The target was a PDZ domain-containing protein.

Target sequence: MTAPLLGGFGFNVKGQVSEGGQLRSLNGQLYAPLQHVSAVLPDGAAERANLRRGDRILQVNGVNVEGATHRHVVDLIKHGGDRLTMIVISVEDSEVDNSNYTSCQISCPP

Starting antibody Fv, numbered sequentially along each chain: VH: QVQLQESGPGLVKPSETLSLTCTVSGFSVSRAHWHWVRQAPGKGLEWLGVIYRSGSTKYNTPFTSRLTISVDTSKNQFSLKLSSVTAADTAVYYCARQLKSLLGHWGQGTLVTVSS VL: EIVLTQSPDFQSVTPKEKVTITCRASQSLGYNLHWYQQKPDQSPKLLIKHATELQSGIPSRFSGSGSGTDFTLTINSLEAEDAATYYCQQFVNTRFTFGQGTKLEIK

Here is the predicted structure of the unmutated complex.
């Protein structure tokens, strides 16, 4: 079952429905379970911000969501209105340097 | 180790088309969004446009009628064409790779002079 | 449309001094403002991302602060190689926008 697309942003989120959980390794660092981007609408706002399927969500609009429930993350995304800022961890799009995460700012199209 | 290198003629006559190519190494051109940015001598950075991974483009408003950005996946390159150039188009032209909301990898730049 | 306004346009500076450069946005950006350094005859280089995060390989004398509409780049003990032009940058509505630049020259 895939999560539905989130408003005009053009991506889906998947992850645990419960809070907390055991630490997991991602890119050599340990995190509580993270929600992840499960789908990205081609040429939508999220794709144009370079959000990728498989990106793990660490912050939503300045709020750390490590170990958070799917509902909490979705609520945070929806409560930001037509602008969304996330810090995500990408394994396939890593830079030459050691940065494991980047900010994505996603706005609904006019 | 992603590397970008601009190439093309350094001198273009007024009214002709400026054509540049960016060669991408260490990364597939089909897997990112690619930008062109220019800088007139002694001036600041001016964003020209982007070609998205999807193949769609977006151009800065002053350039919408003159600018074309395209990708050649077989050569792992993307290109810029700017038609009907004038002396105001003299600049160093940079190609760049988008990393989320910023431009993390830049080419070295190539000067294009528009002169008779 | 978001406008980024830097101050000052130019500053003549002495090594070892503290230097402060500002960027003001016409709309709130949260922390989504980035700083680039461009040395003479070189391409721009990412310096600070997300207002405060130092890019890997950048000396610790550089720091960024601010959020919303007012952002600051600080060089705590200027070195001669820091003579460059500094740009702030944001991304909203699928557009990249740069500030007009701040040029630092050594006295």
């Amino acid at each position: 079952m895939t999560a539905p697309l989130l408003g005009g942003f053009g991506f889906n989120v998947k992850g645990q429905v419960s809070e907390g959980g055991q630490l997991r390794s991602l890119n050599g660092q340990l995190y509580a379970p993270l929600q992840h981007v499960s789908a990205v609408l081609p040429d939508g706002a999220a794709e144009r911000a370079n959000l990728r399927r498989g990106d793990r969500i660490l912050q939503v609009n300045g709020v750390n969501v490590e170990g958070a429930t799917h509902r909490h993350v979705v609520d945070l995304i929806k409560h930001g209105g037509d602008r969304l800022t996330m810090i995500v961890i990408s394994v396939e799009d890593s830079e030459v340097d050691n940065s494991n995460y980047t900010s994505c700012q996603i706005s609904c199209p006019p | 180790q992603v590397q970008l290198q601009e190439s093309g003629p350094g001198l273009v006559k007024p009214s002709e088309t400026l054509s540049l190519t960016c060669t991408v190494s260490g990364f597939s051109v089909s897997r990112a969004h690619w930008h062109w940015v220019r800088q007139a001598p002694g001036k600041g950075l001016e964003w020209l446009g982007v070609i998205y991974r999807s193949g769609s483009t977006k151009y800065n408003t002053p350039f919408t009628s003159r600018l074309t950005i395209s990708v050649d996946t077989s050569k792992n390159q993307f290109s810029l064409k700017l038609s009907s150039v004038t002396a105001a188009d003299t600049a160093v032209y940079y190609c760049a790779r988008q990393l989320k909301s910023l431009l993390g990898h830049w080419g070295q730049g190539t000067l294009v002079t528009v002169s008779s | 449309e978001i406008v980024l306004t830097q101050s000052p346009d130019f500053q003549s500076v002495t090594p070892k001094e503290k230097v402060t450069i500002t960027c003001r946005a016409s709309q709130s950006l949260g922390y989504n403002l980035h700083w680039y350094q461009q040395k003479p005859d070189q391409s721009p280089k990412l310096l600070i991302k997300h207002a405060t995060e130092l890019q890997s390989g950048i000396p610790s004398r550089f720091s960024g602060s601010g959020s919303g509409t007012d952002f600051t780049l600080t060089i705590n003990s200027l070195e001669a190689e820091d003579a460059a032009t500094y740009y702030c940058q944001q991304f909203v509505n699928t557009r990249f926008t740069f500030g007009q630049g701040t040029k630092l020259e050594i006295k």

All structures, and all judgments of whether an edit strengthened or weakened binding, were computed rather than measured.

Step 1, heavy-chain Q98K+K100N, was predicted to be strongly deleterious. In the parent, Lys100 of CDR-H3 formed a salt bridge with target Asp55, hydrogen-bonded to Ser90 and the Asn50 backbone, and lay against Asn50, Thr102 and Cys104. Heavy-chain Gln98 bonded to the backbone of target Arg48. The variant could not be placed reliably on the target. A short, neutral asparagine probably could not replace the lysine's reach and charge, although either edit may have contributed.

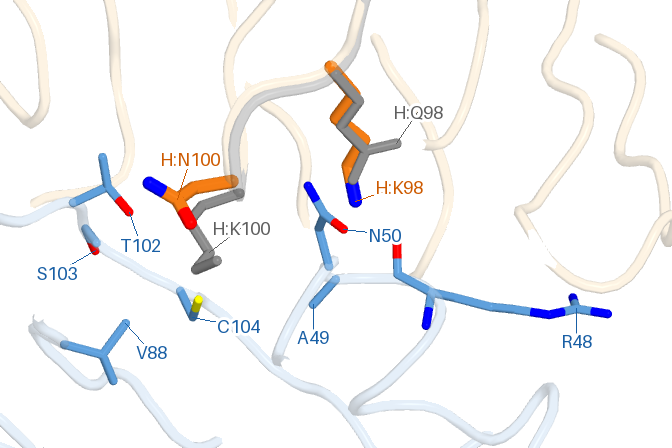
Heavy-chain Q98K+K100N is overlaid on the parent's pose, with old side chains gray, new ones orange, and target residues including Arg48, Asn50 and Thr102 blue. Only one of the repeated predictions is pictured each time, with dashes for its possible hydrogen bonds; the text follows the consensus of the predictions, so the two can differ.

Step 2, heavy-chain S56L+R97E, scored far below the parent. Ser56 had hydrogen-bonded to target Asp43, and Arg97 had paired with target Asp93. No dependable model of the new complex emerged, but the chemistry suggested two liabilities: leucine has no hydroxyl to offer, and glutamate would set one negative charge against another.

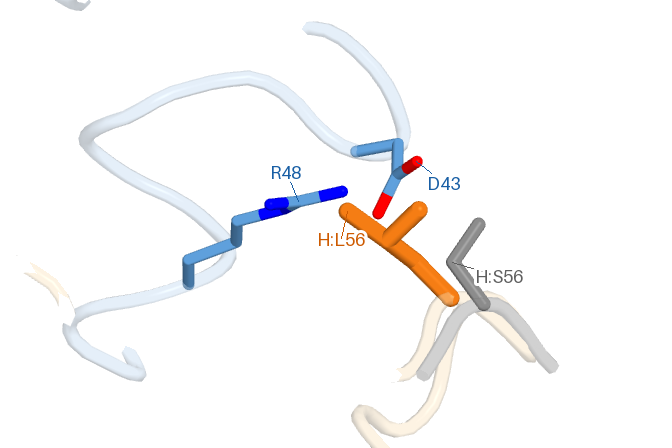
Heavy-chain S56L is overlaid on the parent's pose beside target Asp43 and Arg48.

In step 3, heavy-chain A32N+H33N improved the modelled interface and became the parent. In CDR-H1, Ala32 had only grazed target Arg52, whereas Asn32 hydrogen-bonded to both Asn50 and Arg52. Heavy-chain Asn33 kept the histidine's bond to the target Glu47 backbone and its packing against Asn50, while exchanging packing on Arg48 for a bond to that residue's backbone. Nearby, heavy-chain Arg31 gained a salt bridge with target Glu92. Amides, which both donate and accept hydrogen bonds, plausibly suited this polar patch, though neither edit was tested alone.

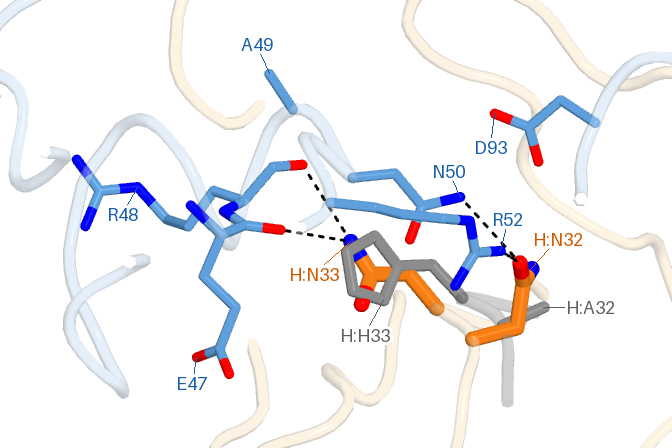
Heavy-chain A32N+H33N is shown with target Glu47, Arg48, Asn50 and Arg52.

Step 4 combined heavy-chain L99R with light-chain N32R+Q55R and was expected to hurt binding badly. Heavy-chain Leu99 had rested against target Asp93, light-chain Asn32 had hydrogen-bonded to target Gln105, and light-chain Gln55 had brushed target Asp97. Despite the nearby acids, the variant had no well-defined placement. The arginines may have brought more bulk and charge than these sites could accommodate.

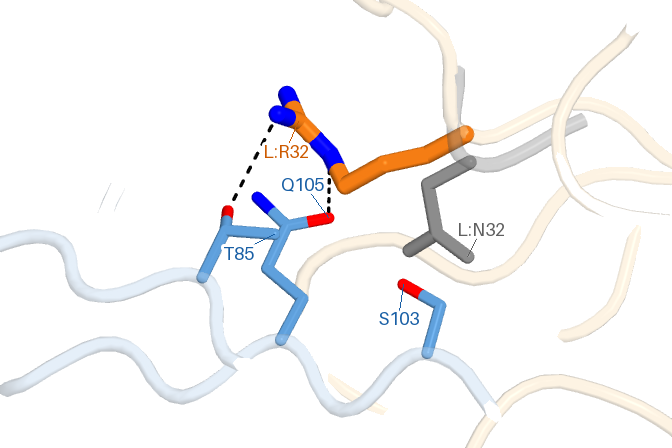
Light-chain N32R is shown with target Thr85, Ser103 and Gln105.

With heavy-chain R31G+R53K in step 5, the modelled interface deteriorated sharply. Gly31 retained the backbone hydrogen bond to target Arg52 but lost the salt bridge to Glu92. Heavy-chain Lys53 still lay against target Glu47, yet lacked the arginine's bonds to Asn50 and the Leu51 backbone. Heavy-chain Asn32, Asn33 and Ser54 also lost hydrogen bonds. Lysine preserves charge without arginine's broad hydrogen-bonding head, and glycine may have loosened its loop.

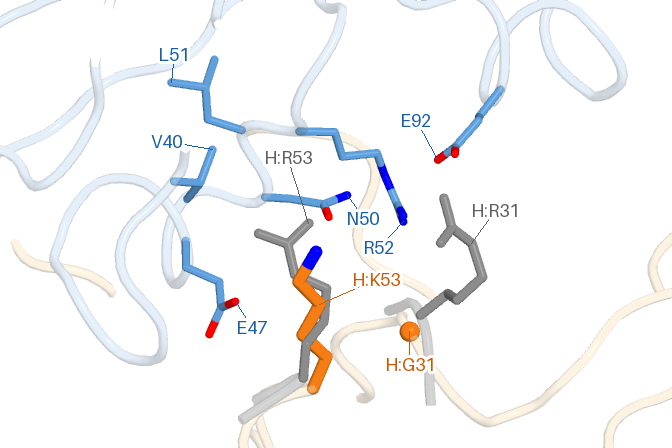
Heavy-chain R31G+R53K is shown with target Glu47, Asn50, Leu51, Arg52 and Glu92.

Step 6, heavy-chain R31Y+R53I+H105Q, was predicted to destabilize the complex greatly. It removed the same two arginines, along with His105, which had packed against target Val96. The new geometry was too uncertain to interpret. However, tyrosine cannot form a salt bridge with target Glu92, and an isoleucine side chain cannot hydrogen-bond, so lost polar contacts were again a likely cause.

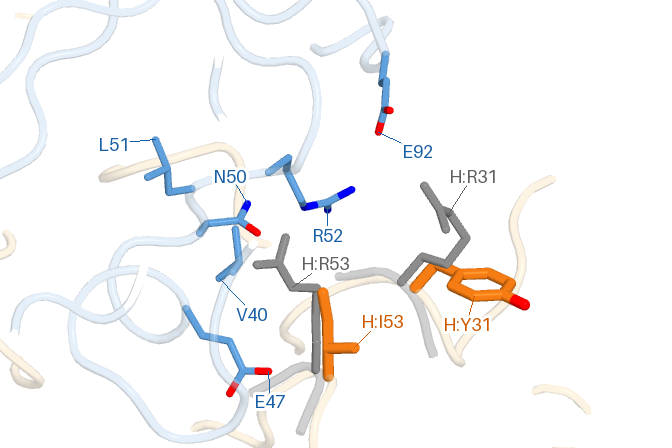
Heavy-chain R31Y+R53I is shown with target Glu47, Asn50, Arg52 and Glu92.

Step 7 joined heavy-chain R97N+K100V to light-chain F91Y and scored far below the parent. There, heavy-chain Arg97 had paired with target Asp93, and Lys100 with both Asp55 and Asp93, while light-chain Phe91 had covered target Ala49. No convincing binding arrangement was found. Removing both positive charges from an acidic patch was a reasonable explanation, and the effect of tyrosine's extra hydroxyl could not be separated from it.

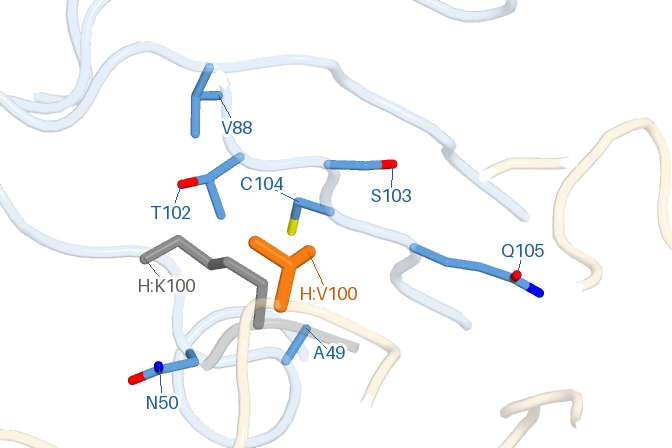
Heavy-chain K100V is shown with target Asn50, Val88, Thr102 and Cys104.

In step 8, heavy-chain L99Y with light-chain T94R was predicted to be highly deleterious. Leu99 had contacted target Asp93, and Thr94 had leaned on target Arg48. The variant's orientation remained unresolved, but an arginine facing Arg48 could have been repelled, and a tyrosine ring could have crowded CDR-H3.

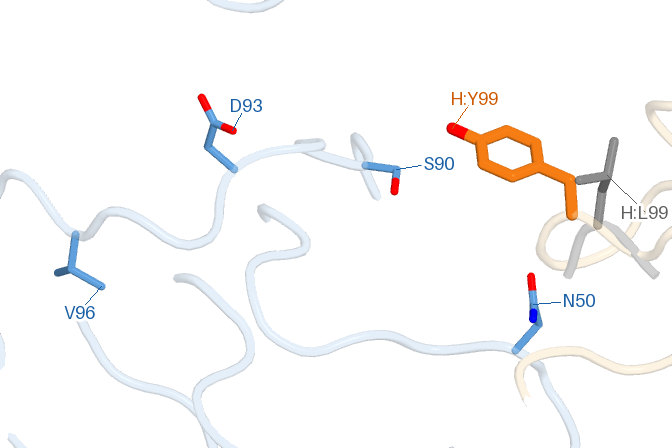
Heavy-chain L99Y is shown with target Asn50, Ser90, Asp93 and Val96.

Step 9, light-chain E53L+S56T, scored below the parent. In CDR-L2, Leu53 packed against target Tyr101 just as the glutamate had, so the more hydrophobic side chain found no new partner. Light-chain Thr56 failed to maintain the serine's contact with target Asp97. That loss may have mattered, although the contacts offered only a partial explanation.

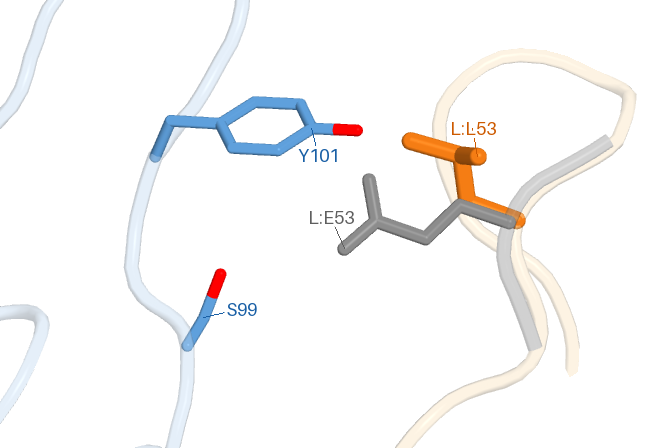
Light-chain E53L is shown with target Ser99 and Tyr101.

Step 10 paired heavy-chain L99H with light-chain F91D and was expected to hurt substantially. It replaced the leucine beside target Asp93 and the aromatic ring over target Ala49, and yielded no trustworthy pose. Aspartate is costly to strip of water and has little to offer an alanine methyl group, which made the light-chain edit a plausible cause without clearing the histidine.

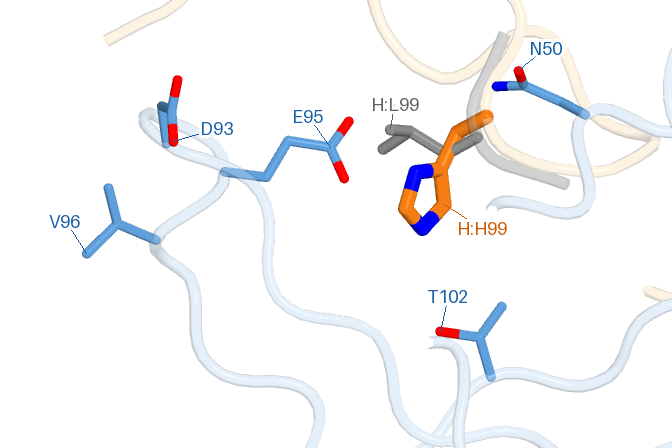
Heavy-chain L99H is shown with target Asn50, Asp93, Glu95 and Thr102.

Heavy-chain S56G and light-chain F91W, in step 11, were predicted to destabilize the complex severely. Glycine removed the hydroxyl that had bonded to target Asp43, while tryptophan enlarged the ring that had met target Ala49. The new contacts could not be established. Tyrosine, aspartate and tryptophan at light-chain position 91 had now all appeared in much poorer variants, suggesting a close fit for phenylalanine, although each came with other edits.

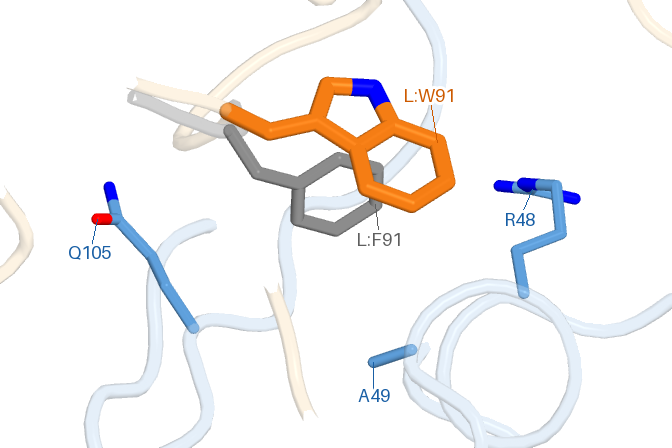
Light-chain F91W is overlaid on the parent's pose near target Arg48, Ala49 and Gln105.

Step 12, heavy-chain S101R with light-chain V92Q, scored far below the parent. Ser101 had hydrogen-bonded to the backbone of target Ser103, whereas Val92 had only skimmed target Arg83, Gln105 and Ser107. The variant did not settle into a credible pose. A serine so close to the target's main chain may have left little room for arginine.

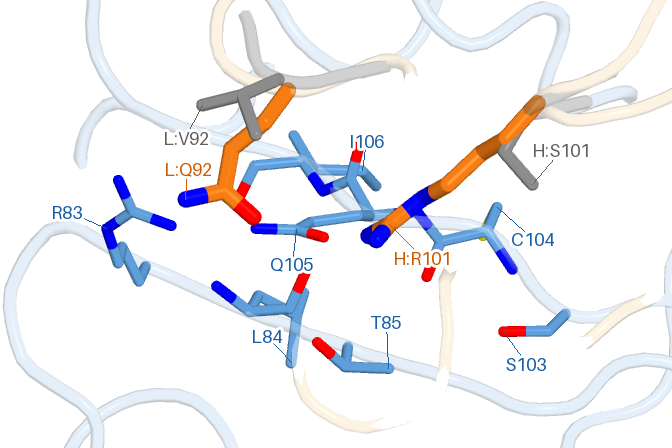
Heavy-chain S101R and light-chain V92Q are overlaid on the parent's pose near target Arg83, Ser103 and Gln105.

Step 13 combined heavy-chain N33H with light-chain G30V+Y31Q, was predicted to be beneficial, and was carried forward. Neither light-chain position had previously held a steady contact. Now Val30 packed against target Thr85, and Gln31 lightly touched target Gln59 and Ile87. The restored heavy-chain His33 packed against target Glu47, Arg48 and Asn50, keeping the bond to the Glu47 backbone but not that to Arg48.

Elsewhere, heavy-chain Ser101 gained a backbone-to-backbone bond with target Ser103, while heavy-chain Arg53 and Ser54 lost hydrogen bonds. Broader packing may have outweighed those losses. The result also suggested that heavy-chain Asn33 had not been essential.

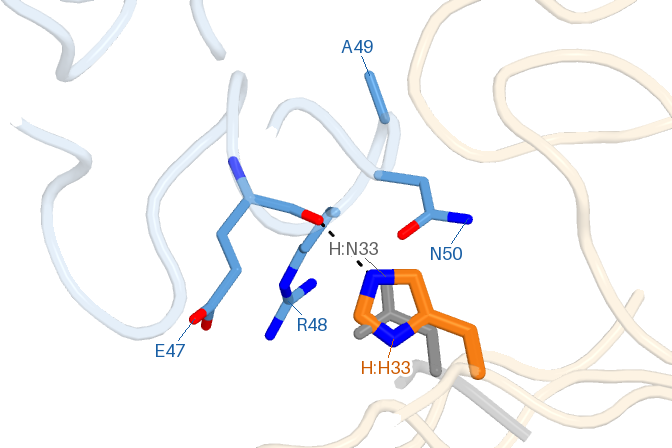
Heavy-chain N33H is shown with target Glu47, Arg48, Ala49 and Asn50.

In step 14, with heavy-chain N32S and light-chain N32T, the modelled interface deteriorated. Heavy-chain Asn32 had bonded to target Asn50 and Arg52, but the shorter serine scarcely reached Arg52. Light-chain Thr32 kept the hydrogen bond and packing with target Gln105 and lost the bond to Ser103. Both replacements were still polar, so reach and geometry seemed to matter more than polarity alone.

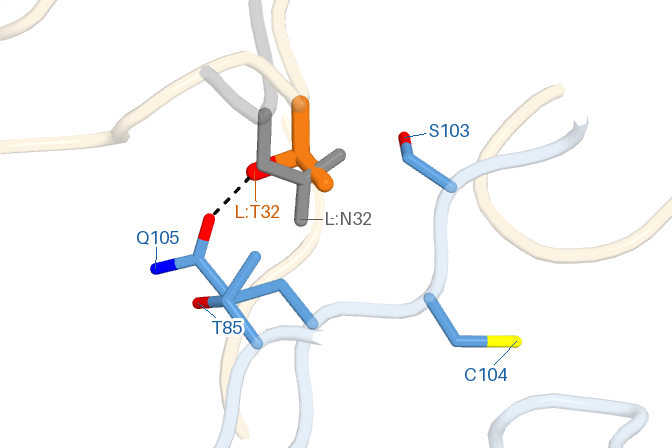
Light-chain N32T is shown with target Thr85, Ser103 and Gln105.

Step 15, heavy-chain L99D with light-chain N32A, scored above the parent and replaced it. Leu99 had made only glancing contact with target Asn50 and Glu95, and Asp99 was similarly peripheral, near target Asn50 and Thr102. Light-chain Ala32 still packed against target Gln105 but gave up the bonds to Ser103 and Gln105. Around target Asn50, heavy-chain Gln98 gained packing, and a backbone hydrogen bond shifted from Gln98 to Lys100.

These contacts did not clearly explain the gain. They did suggest that the hydrogen bonds of light-chain Asn32 were dispensable, making the heavy-chain edit the likelier problem in step 14.

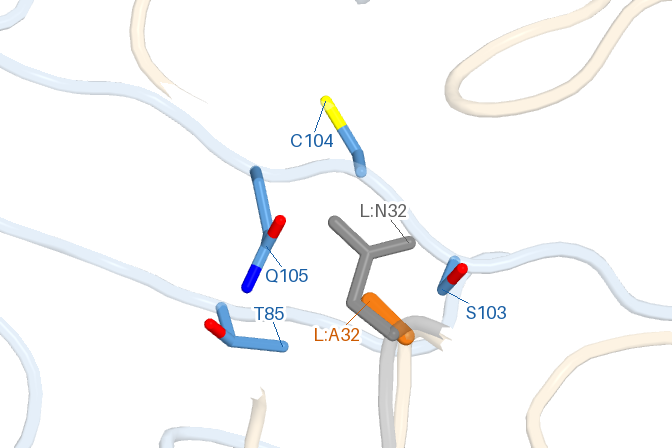
Light-chain N32A is shown with target Thr85, Ser103 and Gln105.

Step 16, heavy-chain H33L+S101Q, was predicted to be strongly deleterious. His33 had combined packing with a bond to the target Glu47 backbone, and Ser101 had engaged both the backbone and side chain of target Ser103. The variant could not be positioned with confidence. Leucine lacks histidine's polar ring, and glutamine, like arginine earlier, may have been too long for the serine's site.

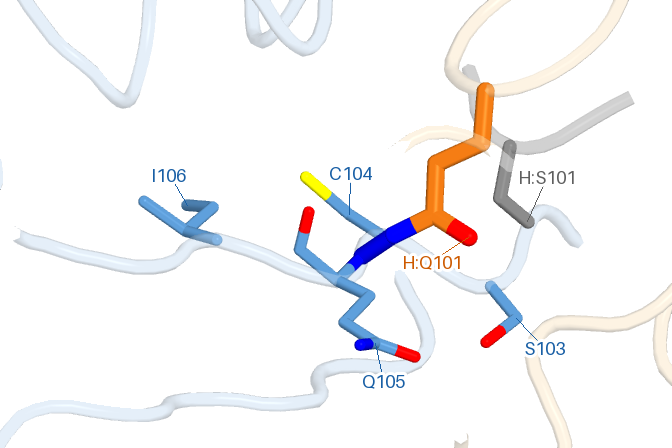
Heavy-chain S101Q is shown with target Ser103, Cys104, Gln105 and Ile106.

The best design was the one from step 15, which scored far above the start and had a confidently modelled interface. It carried heavy-chain A32N+L99D and light-chain G30V+Y31Q+N32A, with heavy-chain position 33 back at histidine.

Final sequence: VH: QVQLQESGPGLVKPSETLSLTCTVSGFSVSRNHWHWVRQAPGKGLEWLGVIYRSGSTKYNTPFTSRLTISVDTSKNQFSLKLSSVTAADTAVYYCARQDKSLLGHWGQGTLVTVSS VL: EIVLTQSPDFQSVTPKEKVTITCRASQSLVQALHWYQQKPDQSPKLLIKHATELQSGIPSRFSGSGSGTDFTLTINSLEAEDAATYYCQQFVNTRFTFGQGTKLEIK

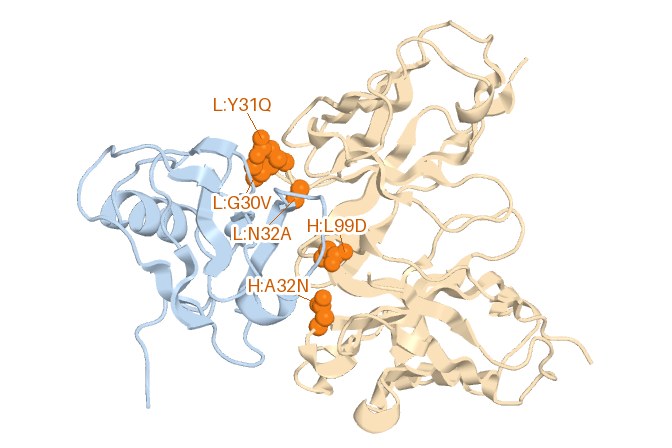
The whole final complex is shown with the target pale blue, the binder pale orange, and side chains that differ from the start as orange spheres.

The predictions favored a polar heavy-chain surface against the target stretch from Asp43 to Asp55. In CDR-H3, that meant the long, positive Lys100 reaching target Asp55, the amide of Gln98 at the target Arg48 backbone, and the small hydroxyl of Ser101 at target Ser103. In the other heavy-chain loops, they favored asparagine at 32, histidine or asparagine at 33, arginines at 31 and 53, and serines at 54 and 56 facing target Asp43. Heavy-chain Arg97 was best retained, and position 99 accepted aspartate.

On the light chain, the predictions favored well-fitted packing: valine at 30 against target Thr85, a small residue at 32 against target Gln105, phenylalanine at 91 over target Ala49, and threonine at 94 beside target Arg48.

They disfavored variants that removed the heavy chain's positive interface charges, enlarged heavy-chain Ser101, put arginine or a ring at heavy-chain position 99, replaced light-chain Phe91, or added arginines to the light chain. Because every step changed several residues, these predicted preferences were firmer for the combinations than for any single edit.